# Sequence variants of a three-helix minibinder against Peptidase M15A

The target is Peptidase M15A from Pseudomonadota.

Target sequence: MNLSEHFTLQELIESPTARKAGIDNTPDAPTIANLQRLCQLLEGARELVGAPLLISSGYRCPALNRLIGGADNSAHVQGLAADFTVVGLPPRQVVELIADSSLAFDQVILEFDRWVHVAVSARAPRRQVLTLRKGTGYLAGVA

Starting binder sequence: MSNEEKFKKGEELMQKGDNPSEEDWEELEELLDEFGEEIMKADEEEAELYFIALDNIRDFLVQ

Modelled complex:
């Protein structure tokens, strides 16, 4: 199933852990609608950077969170967030491009200089830009 | 502390309430660092649980 022109349901729900544990990581219809909204942001980001996005994390069902004893409060559980990289473009540059754009992101985060986290919101997006490095906690902006 | 114990510790700290003490905040940030390191050195299959744990802490701290 295509969520958008360049993003499939399969790549957004891919989970090695779910396969190993026999967990069905198929989202329900409201979550698929959220993923479709997320993929509109991802399509904009793809156009902005001029290269494919490699999704490392998308939707994760509540059963996956329970494997680590966790509560179900992640934006990824709601189908509202994804983590990705872009081959040949440092994550810092990707975050800078998204942060300076007109894309309707709720959150974009530079994490450990290694990947980009983005999220959408059902309401007015915050346009929150954060950086996480070892020893800093979450810093405001691209730091 | 084992990774399983770190997962459990993170969940216990978050279950204390929405306004963590300064000490609990620092412990959660240390867990972020540790899970980030595991993500960066693991193959894709082994990294996912650390991603899940990291995402839960992020959403808790960055609400």
């Amino acid at each position: 199933m295509n969520l958008s022109e360049h993003f499939t349901l399969q790549e957004l729900i891919e989970s090695p852990t779910a396969r190993k544990a026999g967990i069905d990581n198929t989202p329900d219809a409201p979550t698929i609608a959220n993923l479709q909204r997320l993929c509109q942001l991802l399509e904009g980001a793809r156009e902005l950077v001029g290269a494919p996005l490699l999704i490392s994390s998308g939707y994760r069902c509540p059963a996956l969170n329970r494997l680590i004893g966790g509560a179900d409060n992640s934006a990824h559980v709601q189908g509202l967030a994804a983590d990705f990289t872009v081959v040949g473009l440092p994550p810092r540059q990707v975050v800078e491009l998204i942060a300076d754009s007109s894309l309707a992101f709720d959150q974009v985060i530079l994490e450990f200089d290694r990947w980009v986290h983005v999220a959408v919101s059902a309401r007015a997006p915050r346009r929150q830009v954060l950086t996480l490095r070892k020893g800093t906690g979450y810093l405001a902006g691209v730091a | 502390m084992s990774n399983e114990e770190k997962f459990k510790k993170g969940e216990e700290l978050m279950q204390k309430g929405d306004n963590p003490s300064e000490e609990d905040w620092e412990e959660l940030e240390e867990l972020l660092d540790e899970f980030g390191e595991e993500i960066m050195k693991a193959d894709e299959e082994e990294a996912e649980l650390y991603f899940i744990a990291l995402d839960n802490i992020r959403d808790f701290l960055v609400q």

All structures and binding effects described here are computed estimates, and none has been tested by experiment.

## 1. I39W and N56A

The first variant carries two mutations. I39, on binder helix 2, rests against the target's W115. N56, on helix 3, makes only marginal contact with the target's N65, I68, G70 and S74. The variant scores far below the parent, which is retained. W39 reaches the target's R114 as well as W115, while A56 has no lasting target contact. One possible reason is that alanine gives up the polar amide of asparagine, but the two mutations are not separated.

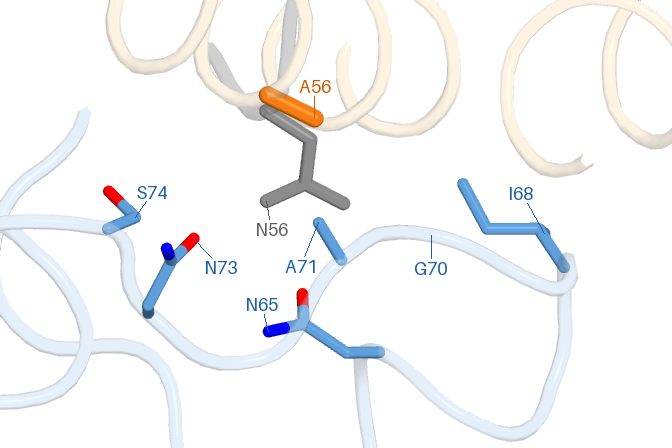
Close-up of N56A, with the old side chain in gray, the new one in orange and target residues including N65, I68, G70 and S74 in blue. The close-ups each come from a single predicted structure, whose polar contacts are dashed; the discussion ignores those that don't recur across predictions.

## 2. E37Y and V62Y

E37, on binder helix 2, forms a salt bridge with the target's K134. V62, near the end of helix 3, sits against the target's L130 and Y138. Mutating both to tyrosine is predicted to be deleterious, so the parent stays. Y62 keeps both of valine's contacts, but Y37 has no steady partner, and the binder's L32 loses the target's L132. The missing charge pair with K134 may contribute, since tyrosine is neutral.

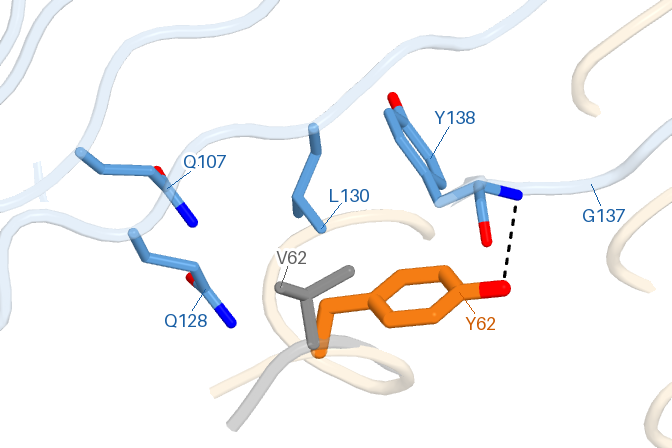
Close-up of V62Y near target residues L130 and Y138.

## 3. E11D and I52L

E11, on binder helix 1, lies over the target's G69 and G70. I52, on helix 3, contacts the target's R60, N65 and I68. This variant is predicted to be neutral, and the parent is not replaced. D11 keeps only G69, and L52 touches R60 and L64. The salt bridge to the target's R60 passes from the binder's D55 to its E48. Both mutations are conservative in charge or polarity, which probably explains the small effect.

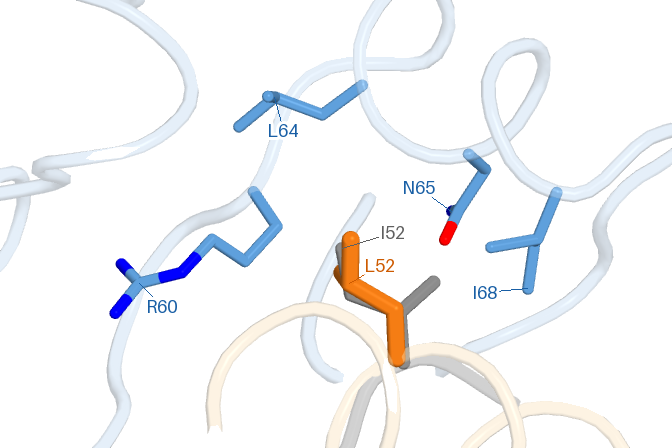
Close-up of I52L beside target residues R60, L64, N65 and I68.

## 4. E45L and D59E

Both residues are on binder helix 3. E45 touches the target's P16 and forms a salt bridge with K20. D59 hydrogen-bonds to the target's S74 and to the backbone of A75. Together the mutations are predicted to impair binding, and the parent is kept. L45 lies against P16, T17 and K20 without a charge pair. E59 keeps the bond to the A75 backbone but only touches S74. Losing an acid opposite K20 is a plausible cost, although D59E may share the blame.

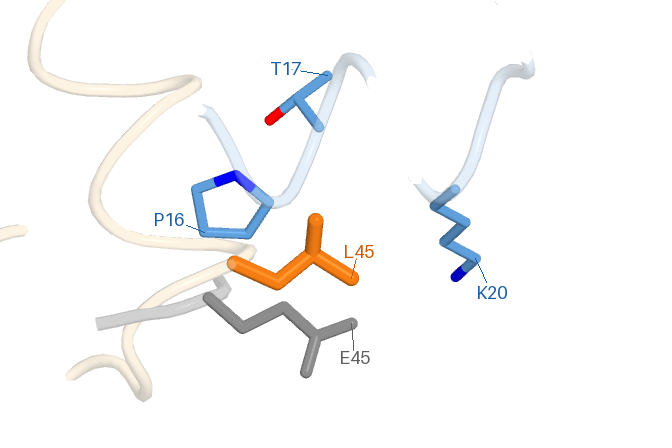
Close-up of E45L beside target residues P16, T17 and K20.

## 5. M40D and R58N

M40, on binder helix 2, contacts the target's F112 and R114. R58, on helix 3, has a salt bridge with the target's E111, a hydrogen bond to H117, and contact with I109, H117 and Y138. The double variant scores far below the parent, which remains in place. Its modeled placement is too uncertain for new contacts to be read. Asparagine carries no charge to pair with E111, which may matter, but M40D could be just as important.

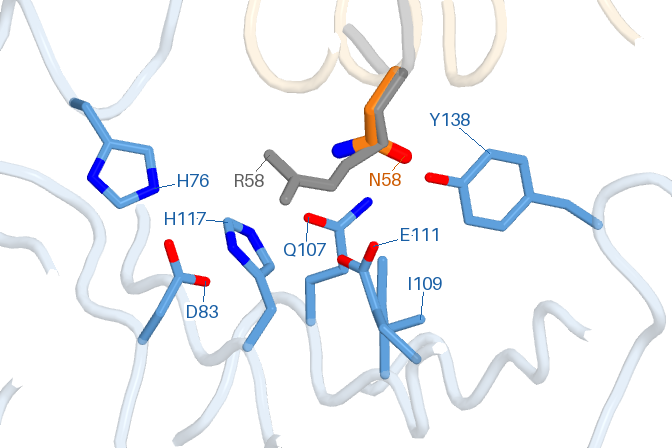
R58N laid onto the earlier design's pose, near target residues I109, E111, H117 and Y138.

## 6. D33E and R58K

Here R58, with the contacts just described, becomes lysine. D33, on binder helix 2, becomes glutamate; it touches the target's K134 and hydrogen-bonds to the backbone of G135. Binding is predicted to be strongly impaired, and the parent stands. Again the model gives no placement firm enough to interpret. Both mutations preserve charge, so charge alone does not account for the result; the changed side-chain size and shape may be involved.

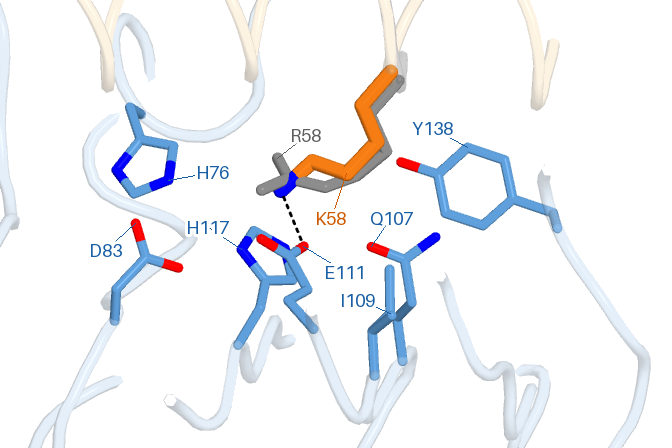
Close-up of R58K near target residues I109, E111, H117 and Y138.

## 7. E48D and L54H

On binder helix 3, E48 hydrogen-bonds to the target's S15 and T17, including the backbone of T17. L54 lies against the target's F112 and W115. This variant scores above the parent and becomes the new parent. D48 keeps those hydrogen bonds and adds contact with P16. H54 keeps both aromatic neighbors and gains a hydrogen bond to the target's E111. That added polar contact may help, but the pair does not show which mutation matters. Elsewhere, the binder's F51 gains the target's S56 and S57, while E29 loses G137.

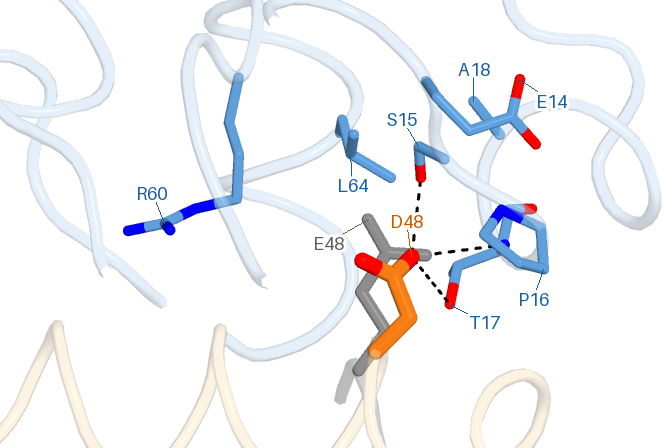
Close-up of E48D around target residues S15, P16, T17 and R60.

## 8. E29W and D33G

Both positions are on binder helix 2. In the new parent, E29 has only marginal contact with the target's G137, and D33 touches K134 and hydrogen-bonds to the backbone of G135. The variant is predicted to be strongly deleterious and is not carried forward. W29 gains firm contact with G137 and Y138, whereas G33 is left with a faint touch on F112. The likely cost is the loss of D33's acidic side chain beside K134, which the larger aromatic surface does not offset.

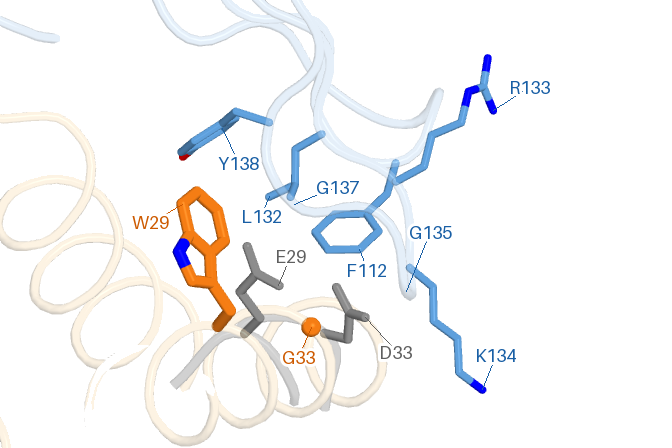
Close-up of E29W and D33G near target residues F112, K134, G135, G137 and Y138.

## 9. F51R and H54L

On binder helix 3, F51 touches the target's S56, S57, D83 and W115. H54 hydrogen-bonds to E111 and contacts F112 and W115. Changing both together is predicted to be neutral, so the parent is unchanged. R51 makes only faint contact with S56, S57 and R60. L54 loses the hydrogen bond but still covers F112 and W115, and this retained nonpolar contact may limit the damage. The contacts do not explain why so much loss around position 51 costs so little.

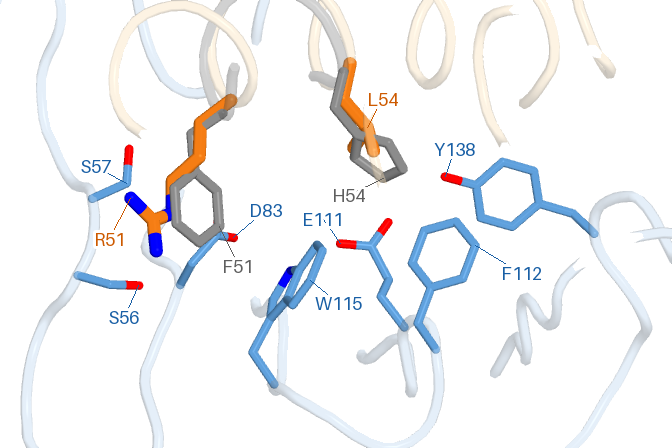
Close-up of F51R and H54L among target residues S56, S57, D83, E111, F112 and W115.

## 10. I52M and D55N

I52, on binder helix 3, contacts the target's T17, R60, L64 and I68. D55, on the same helix, has a salt bridge with R60 and a hydrogen bond to H76, but its negative charge lies close to the target's D83. The double variant is predicted to be beneficial and becomes the parent. M52 keeps T17, R60 and L64. N55 hydrogen-bonds to both H76 and D83, and the binder's D48 takes up the salt bridge with R60. Removing the like-charge clash with D83 is a reasonable explanation, though I52M is not ruled out.

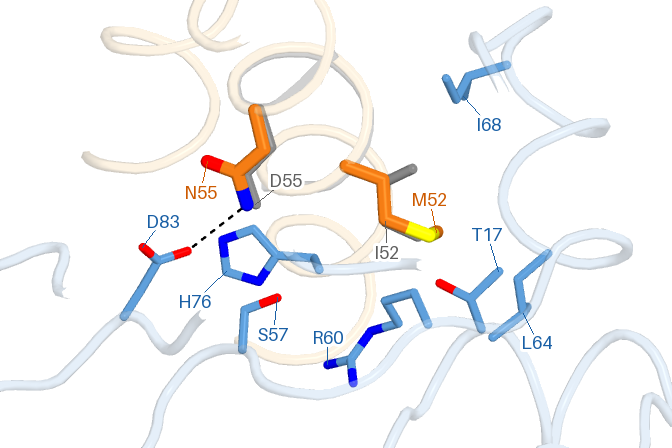
Close-up of I52M and D55N beside target residues T17, R60, L64, H76 and D83.

## 11. F51W and M52S

F51 still contacts the target's S56, S57, D83 and W115, and its neighbor M52 covers T17, R60 and L64. With both mutated, the variant scores below the parent and is set aside. W51 keeps every contact of F51. S52 hydrogen-bonds to R60 and touches I68, but loses T17 and L64. The small, polar serine offers less nonpolar surface than methionine, which may explain the decline.

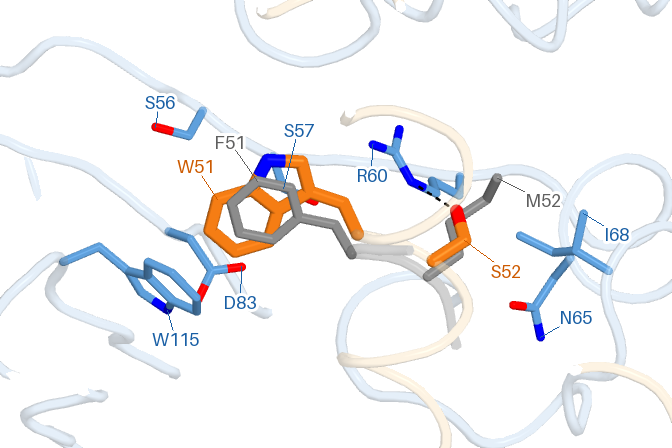
Close-up of F51W and M52S near target residues S56, S57, R60, I68, D83 and W115.

## 12. E37D and M52D

E37, on binder helix 2, pairs with the target's K134; M52, on helix 3, covers T17, R60 and L64. Replacing both with aspartate is predicted to impair binding severely, and the parent holds. D37 retains its salt bridge with K134. D52 forms one with R60 but loses T17 and L64. The new charge pair evidently does not compensate in the model, perhaps because a charged group replaces a nonpolar one.

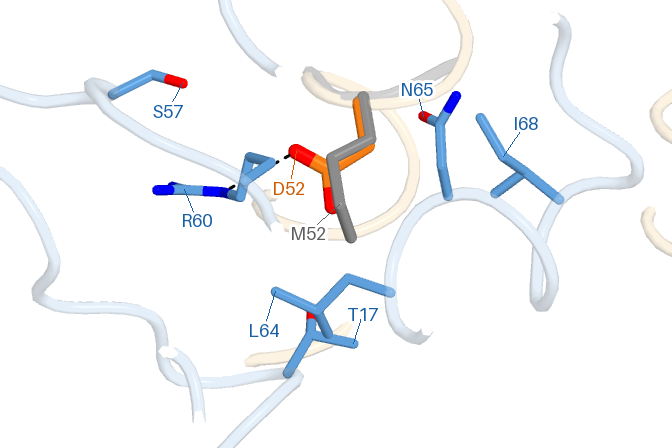
Close-up of M52D beside target residues T17, R60 and L64.

## 13. F51L and N56D

In the current parent, N56 hydrogen-bonds to the target's N65 and touches G70, while F51 keeps its contacts with S56, S57, D83 and W115. The variant scores far below the parent, which is retained. L51 loses D83, and D56 loses the hydrogen bond to N65 but still meets G70. Losing that polar contact may contribute; the share due to F51L cannot be separated.

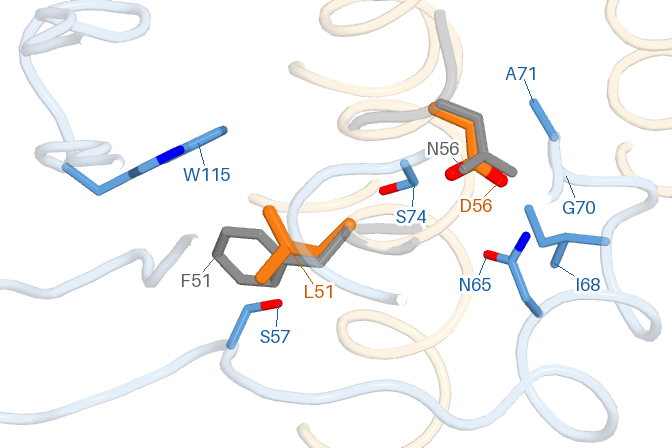
Close-up of F51L and N56D near target residues S57, N65, G70 and W115.

## 14. L32V and F51L

L32, on binder helix 2, rests on the target's L132 and Y138. It is mutated to valine alongside F51L, which again replaces the phenylalanine facing S56, S57, D83 and W115. The result is predicted to be strongly deleterious, leaving the parent as it was. V32 has no steady target contact, and L51 has only a faint one with I55. Valine is shorter than leucine, so lost nonpolar contact is a likely factor.

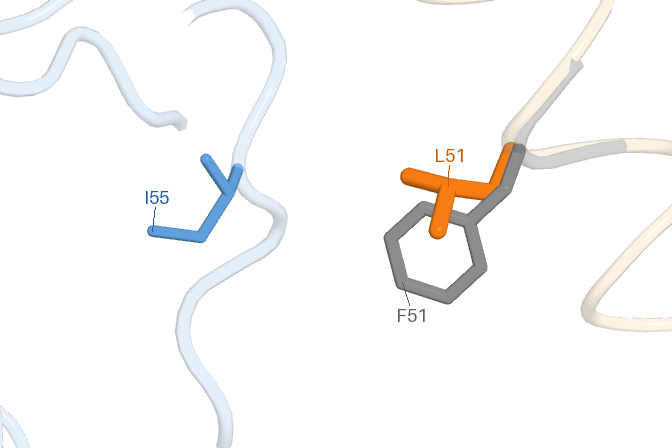
F51L near target residue I55, with the old binder laid onto the new pose.

## 15. E44Q and H54N

E44, on binder helix 3, makes marginal contact with the target's P16. H54 hydrogen-bonds to E111 and lies against F112 and W115. The variant scores far below the parent and is dropped. No new contacts can be read with confidence. Asparagine offers less nonpolar surface to F112 and W115 than either histidine or leucine, which is one possible reason.

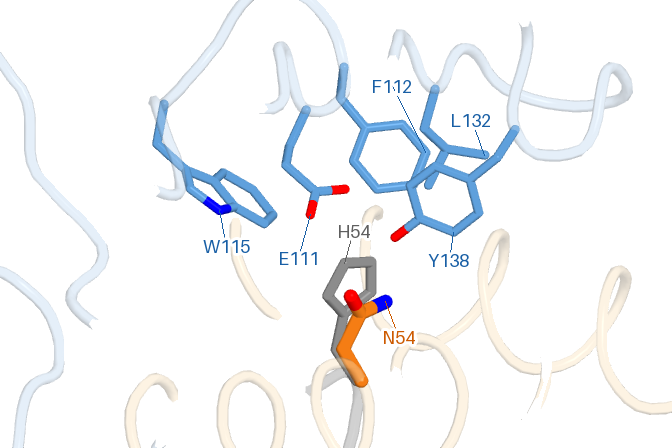
H54N laid onto the earlier design's pose, near target residues E111, F112 and W115.

## 16. E44W and F51Y

The same E44 now becomes tryptophan, and F51, facing S56, S57, D83 and W115, becomes tyrosine. The predicted effect is neutral, and the parent is kept. W44 contacts the target's E14 and P16. Y51 keeps all of F51's neighbors and adds a hydrogen bond to S56. Retaining an aromatic ring at position 51 may explain why little changes.

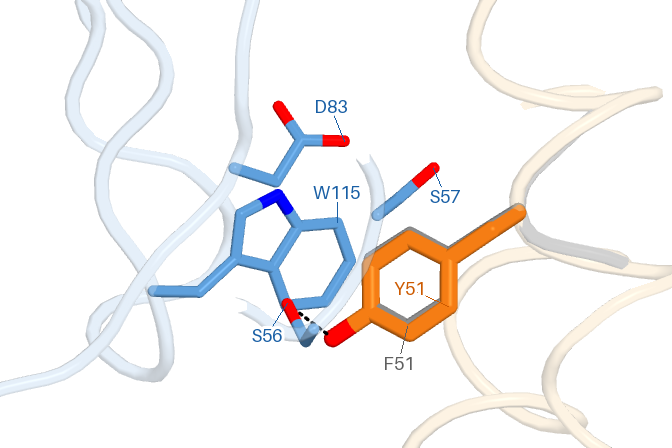
Close-up of F51Y among target residues S56, S57, D83 and W115.

## 17. E11I and D48Y

E11, on binder helix 1, touches the target's G69. D48, on helix 3, hydrogen-bonds to S15 and T17 and forms a salt bridge with R60. Mutating both is predicted to impair binding greatly, so the parent remains. The new placement is too uncertain to interpret. Tyrosine cannot supply the negative charge that pairs with R60, a probable cost, although E11I is also present.

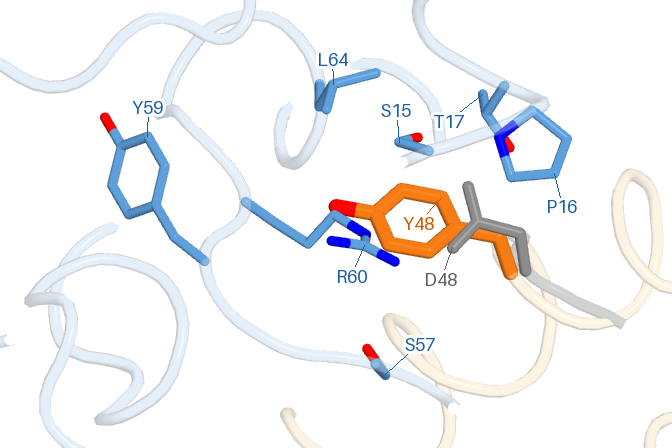
D48Y laid onto the earlier design's pose, near target residues S15, P16, T17 and R60.

## 18. N56E and V62Q

N56 hydrogen-bonds to the target's N65 and touches G70; V62 lies against L130 and Y138. Both are on binder helix 3. This variant scores far below the parent, which is not replaced. The model does not settle on a reliable arrangement. Glutamine places a polar group where valine meets nonpolar surface, which may be unfavorable, but N56E could also be responsible.

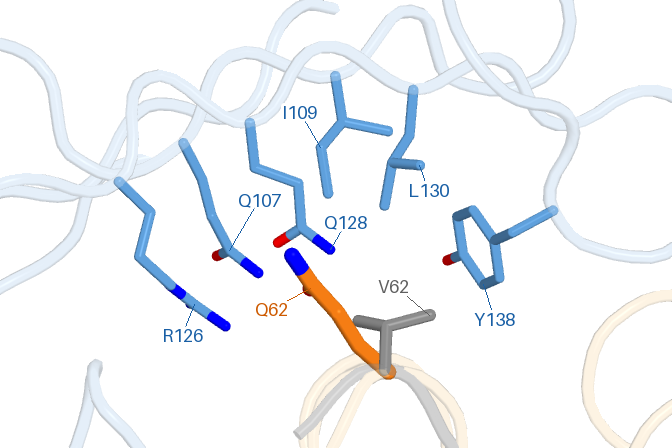
V62Q laid onto the earlier design's pose, near target residues L130 and Y138.

The overall best design is therefore the parent from variant 10, carrying E48D, I52M, L54H and D55N. It scores above the starting design.

Final binder sequence: MSNEEKFKKGEELMQKGDNPSEEDWEELEELLDEFGEEIMKADEEEADLYFMAHNNIRDFLVQ

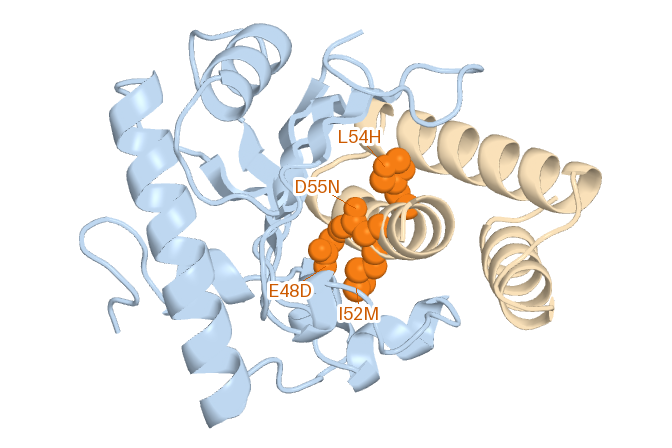
The whole final complex, with the target in pale blue, the binder in pale orange and the side chains that differ from the start as orange spheres.

## What this target wants from a binder

The predictions favor a binder whose third helix carries most of the interface, supported by the second. Because every variant combines two mutations, these lessons remain provisional.

Acidic side chains suit the basic and polar edges of the site: D33 and E37 near the target's K134, E45 near K20, and D48 near S15, T17 and R60. Charge is not enough by itself, as variants with D33E or E37D also score far lower. Arginine is favored at position 58, beside E111 and H117; both variants that replace it fare badly.

Position 52 favors a nonpolar side chain: leucine appears in a neutral variant and methionine in an improved one, while serine and aspartate appear in poorer ones. L32 and V62 likewise seem best left nonpolar, near L132, L130 and Y138. At position 54, histidine accompanies a gain and leucine a neutral result, whereas asparagine accompanies a large loss.

Asparagine looks suitable at 55, where it avoids placing a negative charge near D83, and at 56, where alanine, aspartate and glutamate all accompany large losses. Position 51 is less clear: tyrosine and arginine occur in neutral variants, but leucine occurs in two very poor ones.

The predictions therefore advise against acids near D83, polar replacements over the nonpolar patches, and trading an established charge pair for extra bulk.